# Tuning a minibinder against molybdopterin-guanine dinucleotide biosynthesis protein A

Target, a bacterial protein (possibly one domain of it): MLQDITFVEPLNNYQLHLRFEDNLEGIIDLQKQIEFSGVFEPLKNPDYFAQVKVNPELGTIQWPNGADLDPDVLYAALEI

Starting binder, 76 residues: PEELMRRIREKLRELREELEELERELEEAGGESEYLKREIKYTMRKIRALEQALEFLENGITPPKMIIRQMRNALN

The site on the target includes Leu2 and Asp4 near the N-terminus, a largely looped stretch from Gln33 to Phe40, the region around Leu58, and a strand and helix running from Gly66 to Leu74. The binder faces it with its second and third helices and the loop between them.

Every structure and binding outcome here is computed, not measured. Each candidate is built on the baseline, the best design so far, and compared with it.

## 1. R45M, I67L, R69G

Swapping in these changes is predicted to leave a much weaker binder, with no reliable pose. In the baseline, binder Arg45 forms a salt bridge with target Asp4 and a hydrogen bond to the Leu58 backbone, and methionine can replace neither. Binder Ile67 and Arg69 rest on target Phe40 and Val73, and glycine may also loosen the third helix, so the blame cannot be assigned.

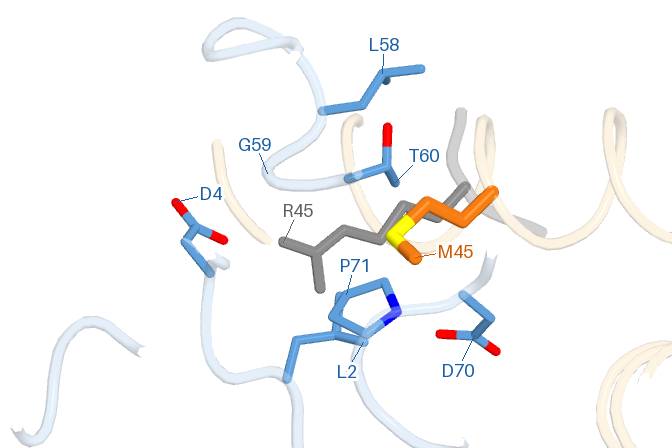
R45M near target Asp4, Leu58 and Pro71, with the old side chain gray, the new one orange and target residues blue. In every panel, a dashed line is a polar contact in that particular model; the text follows the consensus of the predictions, so the two can differ.

## 2. R48K, Q52S

Under these changes, predicted affinity moves downward. Binder Lys48 keeps the arginine's hydrogen bond to the target Gly66 backbone and adds contact with Asp68. Ser52, however, loses the glutamine's packing and backbone hydrogen bond at target Asp68, probably because it is too short.

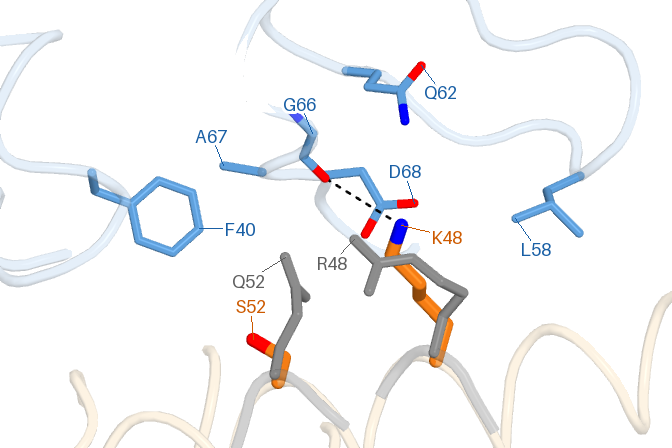
R48K and Q52S near target Gly66, Ala67 and Asp68.

## 3. K41Q, R45H, I61L

These mutations severely compromise predicted affinity, and no dependable pose emerges. Binder Lys41 and Arg45 both pair with target Asp4, so neutral glutamine and a shorter, mostly uncharged histidine plausibly leave that acid without a partner. Binder Ile61 only grazes target Ser37 and Gly38 in the baseline.

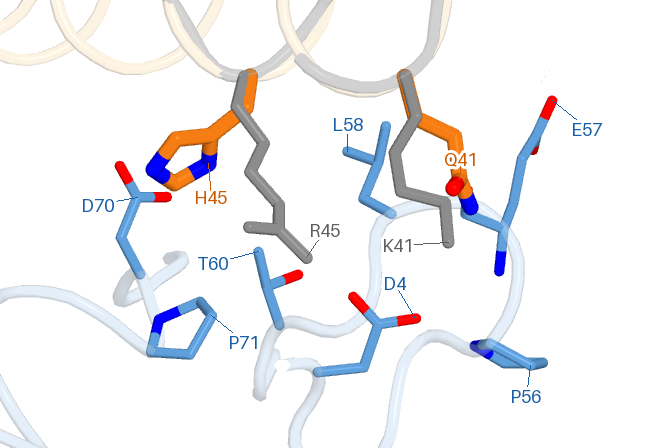
R45H and K41Q, laid onto the baseline pose, near target Asp4, Glu57 and Leu58.

## 4. K41I, Y42R, R48K

If these changes are made, the binder is expected to bind worse. Binder Ile41 touches target Leu2 but gives up the Asp4 salt bridge and Leu58 packing. Arg42 only brushes Leu2, where the tyrosine ring lies against it. Lys48 still reaches target Gly66, while binder Phe56 loses touch with Val39.

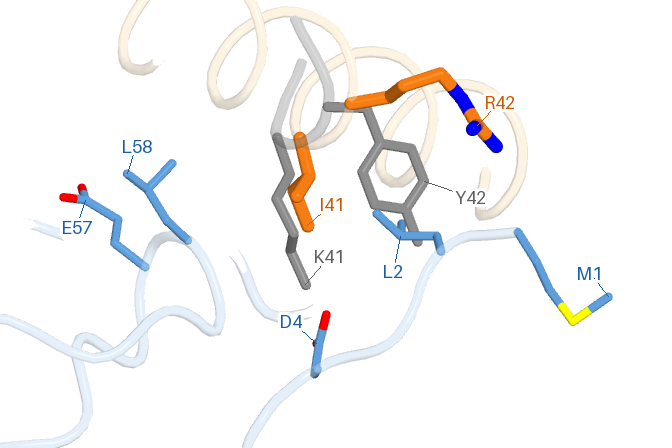
K41I and Y42R near target Leu2, Asp4 and Leu58.

## 5. K41S, M66N

For this variant, the modelled interface binds worse, and the pose changes. Binder Ser41 holds no lasting contact. Met66 lies against target Gln33, Leu69, Val73 and Leu74 in the baseline, whereas Asn66 ends up skimming Leu2. A small polar amide probably suits that mostly hydrophobic patch poorly.

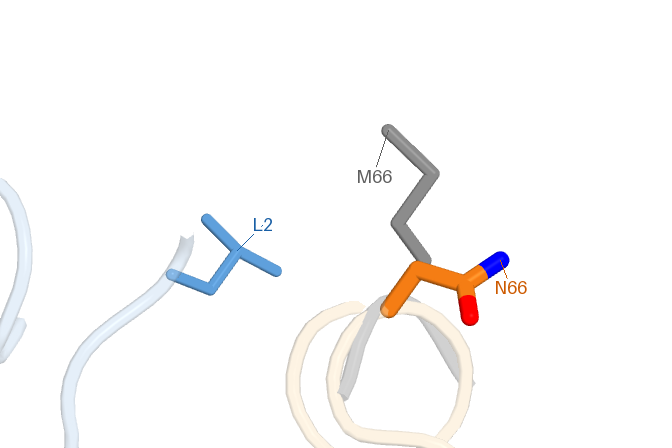
M66N near target Leu2, with the old binder laid onto the new pose.

## 6. M44K, T62P, P64E

Versus the baseline, this candidate is predicted to bind better. Where binder Pro64 simply leans on target Ile34, Glu64 packs against Ile34, Glu35 and Phe40 and hydrogen-bonds to the backbone of Glu35, Phe36 and Ser37, as well as the Ser37 side chain. A carboxylate suits a loop's exposed NH groups, which may outweigh the like charge of Glu35.

Binder Lys44 retains the methionine's contact with target Leu58, and Pro62 lightly touches Ser37. Glu64 is the likeliest contributor, though it is not tested alone. All three changes enter the baseline.

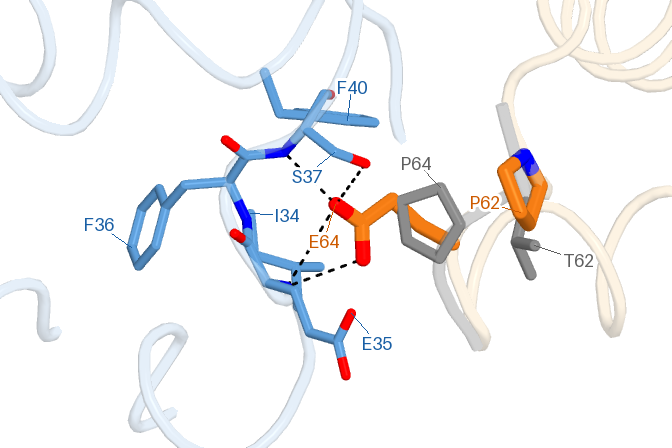
P64E and T62P near target Ile34, Glu35, Phe36, Ser37 and Phe40.

## 7. E20A, R48K

Swapping in this pair is predicted to leave a weaker binder. Binder position 20, on the first helix, has no stable target contact, and Lys48 meets target Gly66 and Asp68 just as the arginine does. The losses lie elsewhere: binder Phe56 leaves target Phe40, and Glu64 drops its bond to the Phe36 backbone.

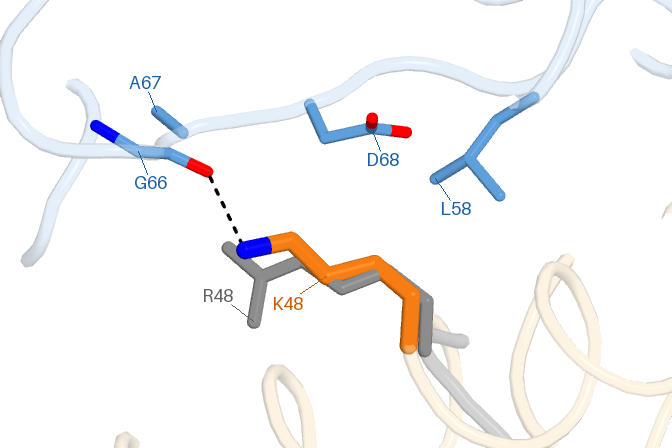
R48K near target Leu58, Gly66 and Asp68.

## 8. P1S, E20A, R48K

Under these changes, computed affinity falls. Binder position 1 stays off the target as either proline or serine. The same Phe56 and Glu64 contacts disappear as in candidate 7, so the added serine offers no rescue.

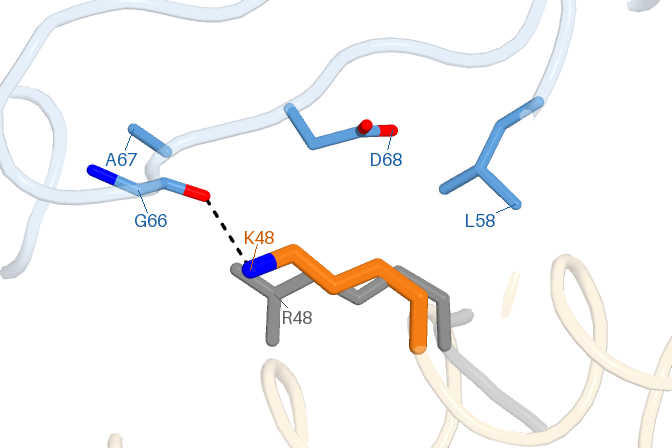
R48K beside target Leu58, Gly66, Ala67 and Asp68.

## 9. E17A, R48K

These mutations compromise predicted affinity. Binder position 17 is off the interface and Lys48 keeps the arginine's partners, yet Glu64 loses its bonds to the target backbone at Phe36 and Ser37. R48K is common to candidates 7 to 9, but its own contacts do not explain their decline.

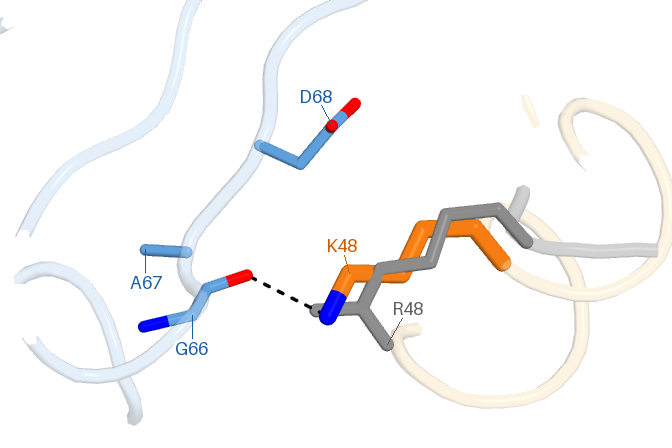
R48K near target Gly66, Ala67 and Asp68.

## 10. P1S, E55D

With these changes made, the binder is expected to bind better. Binder Ser1 makes no contact, and the shorter Asp55 gives up the glutamate's faint touch on target Val39. The contacts do not account for the gain. Both changes join the baseline.

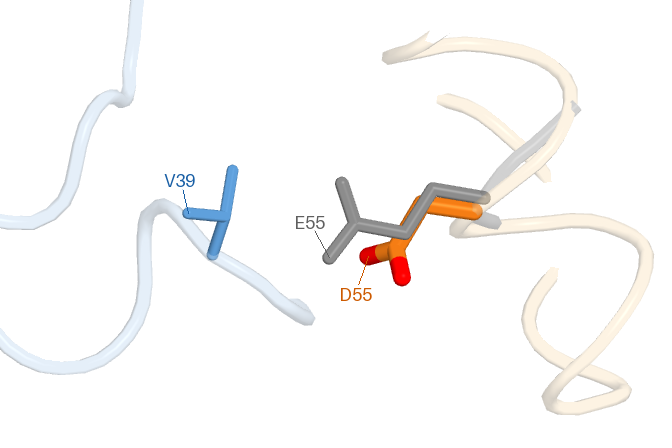
E55D near target Val39.

## 11. K41L, F56M, E64D

For this variant, the modelled interface binds far worse and adopts another pose. None of the new side chains stays in contact with the target. Binder Leu41 cannot pair with target Asp4, Met56 lacks the ring that covers Ser37 to Phe40, and Asp64 may be too short to reach the loop backbone. Their separate costs are unknown.

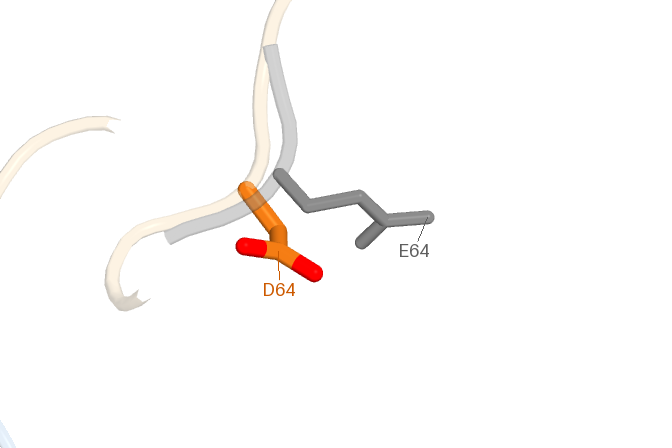
E64D, with the old binder laid onto the new pose and no target residue close enough to draw.

## 12. F56E, Q70D, N73F

Versus the baseline, this candidate is predicted to bind far worse, with no trustworthy pose. Binder Glu56 puts a charge where a ring lies against target Val39 and Phe40. Asp70 replaces a glutamine that hydrogen-bonds to the backbone of the target's own Asp70, and could repel that residue. Binder Asn73 is only at the fringe, near target Asp72.

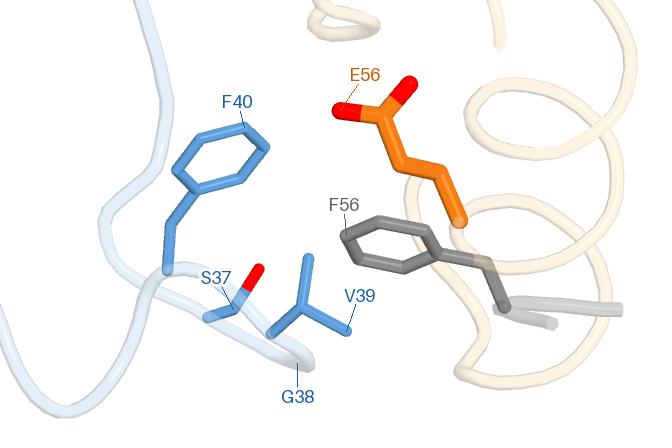
F56E near target Ser37, Gly38, Val39 and Phe40.

## 13. K44V, I61D, Q70Y

Swapping in these changes leaves a much weaker binder in the prediction, with no settled pose. In the current baseline, binder Lys44 forms a salt bridge with target Glu57, which valine cannot make. Asp61 adds an acid facing an acidic target, and Tyr70 may be too bulky for the glutamine's place against target Asp70 and Val73.

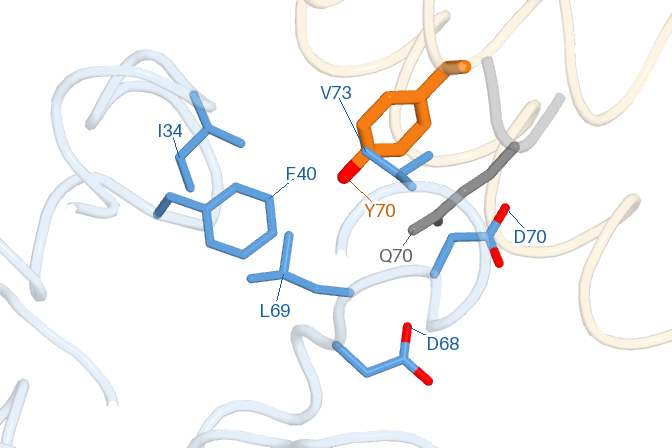
Q70Y near target Leu69, Asp70 and Val73.

## 14. K41P, Q70W, N73Q

Under these changes, predicted affinity drops sharply, and the binder cannot be placed reliably. Binder Pro41 removes a partner of target Asp4 and probably disturbs the second helix. Trp70 substitutes a large ring for the amide that meets target Asp70. N73Q is a milder change at the rim.

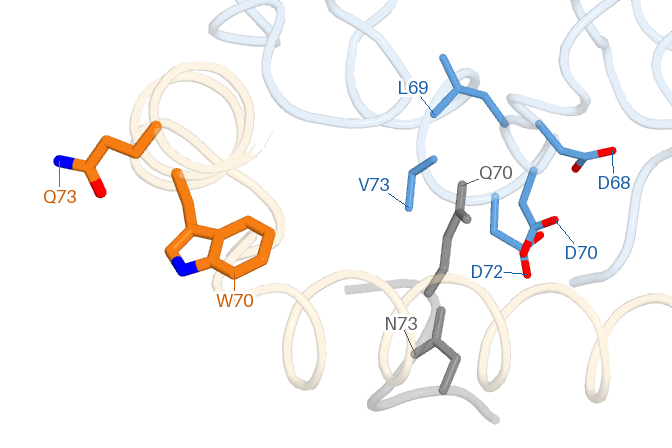
Q70W and N73Q, laid onto the baseline pose, near target Asp70, Asp72 and Val73.

## 15. E23Q, R48K, R72E

These mutations boost predicted affinity. Binder Lys48 keeps the contacts with target Gly66 and Asp68 and now also packs against Leu58. Positions 23 and 72 make no sustained contact before or after. Because R48K also appears in several weaker candidates, the gain seems to depend on its context or on the accompanying changes. All three are carried into the baseline.

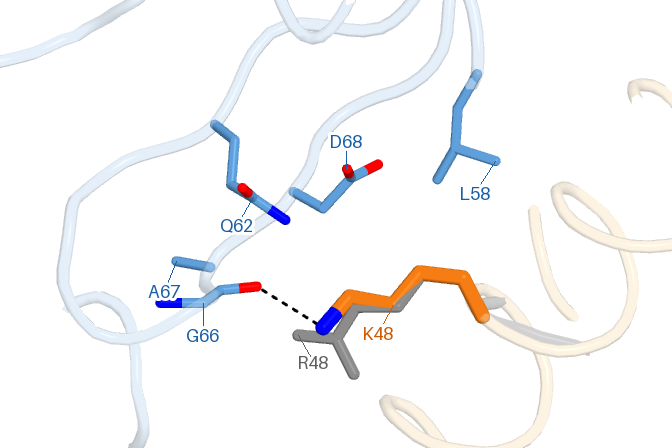
R48K near target Leu58, Gln62, Gly66 and Asp68.

## 16. E17A, E20A, E25M

If these changes are made, the binder is expected to bind about equally well. All lie on the binder's first helix, without stable target contacts in either form. This hints that the alanines are not behind the decline in candidates 7 to 9, although the baseline has since changed. The changes are not kept.

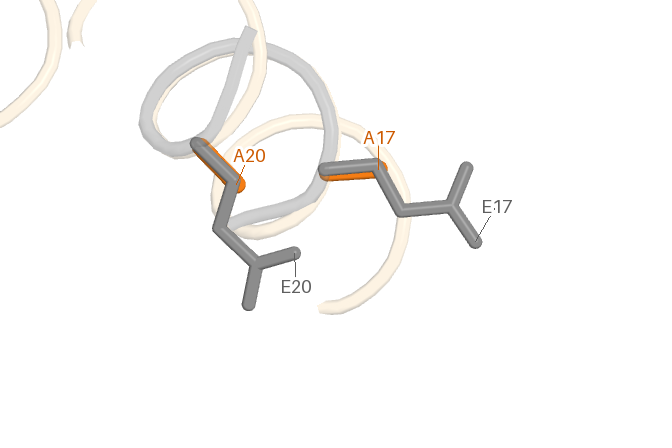
E17A and E20A, with no target residue close enough to draw.

## 17. K41A, R69W

For this variant, the modelled interface binds worse. Binder Ala41 loses the salt bridge to target Asp4 and only grazes Glu57 and Leu58. Trp69 keeps the contact with target Val73 and extends to Ala76, but that extra packing apparently does not make up for the missing lysine.

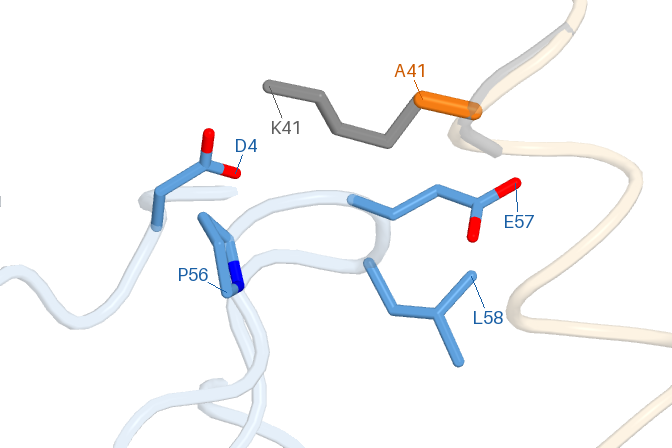
K41A near target Asp4, Glu57 and Leu58.

## 18. K41I, K48R

Versus the baseline, this pair is predicted to bind worse. Binder Ile41 still packs on target Leu58 but cannot pair with Asp4. Arg48 holds Gly66 and Asp68 while releasing Leu58, and binder Arg45 shifts toward Leu58, away from Thr60 and Asp70. The lost salt bridge is a plausible cause, though it is not isolated.

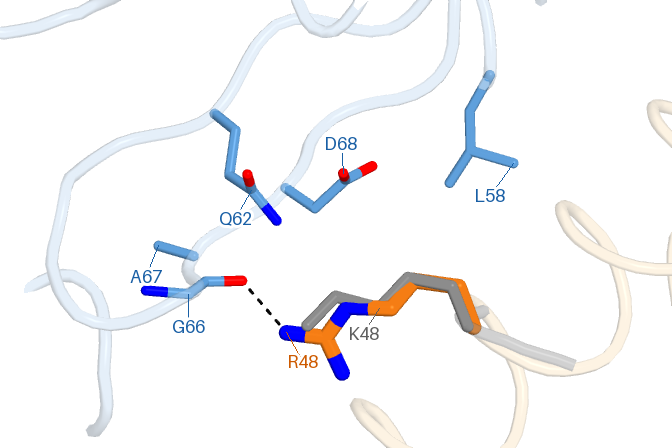
K48R near target Leu58, Gly66 and Asp68.

## The final design

Candidate 15 is the best overall, carrying P1S, E23Q, M44K, R48K, E55D, T62P, P64E and R72E. It is predicted to bind far better than the starting binder, with a confidently modelled interface.

Final sequence: SEELMRRIREKLRELREELEELQRELEEAGGESEYLKREIKYTKRKIKALEQALDFLENGIPPEKMIIRQMENALN

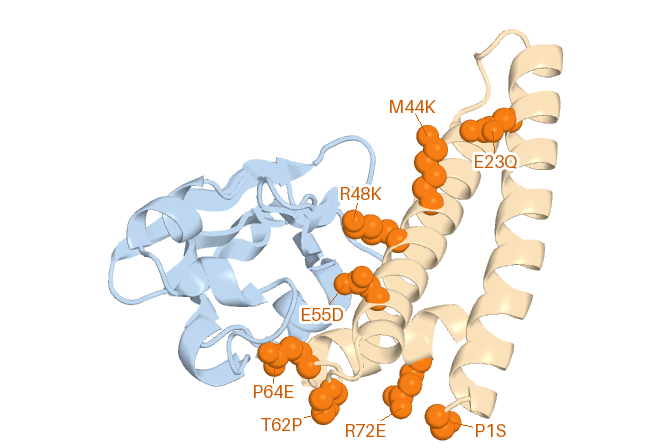
The whole final complex, with the target pale blue, the binder pale orange and side chains that differ from the start as orange spheres.

## What this target wants

The predictions favor long, positively charged side chains along the binder's second helix: Lys41 and Arg45 for target Asp4, and Lys44 for Glu57, all gathered around Leu58. Either lysine or arginine at position 48 reaches the Gly66 backbone, and the preference appears to depend on context.

They also favor polar groups long enough to reach the target's backbone: binder Glu64 at the Glu35 to Ser37 loop, Gln52 at Asp68 and Gln70 at Asp70. Packing comes from binder Tyr42 on target Leu2, Phe56 and Ile67 on Phe40, Met66 on Leu69 and Val73, and Arg69 on Val73.

The changes to avoid are those that remove the charge at binder position 41 or 45, shorten 52 or 64, replace the ring at 56, make 66 small and polar, or put an acid or a bulky ring at 70. Each appears only in candidates predicted to bind worse, but always alongside other changes, so these preferences remain inferences.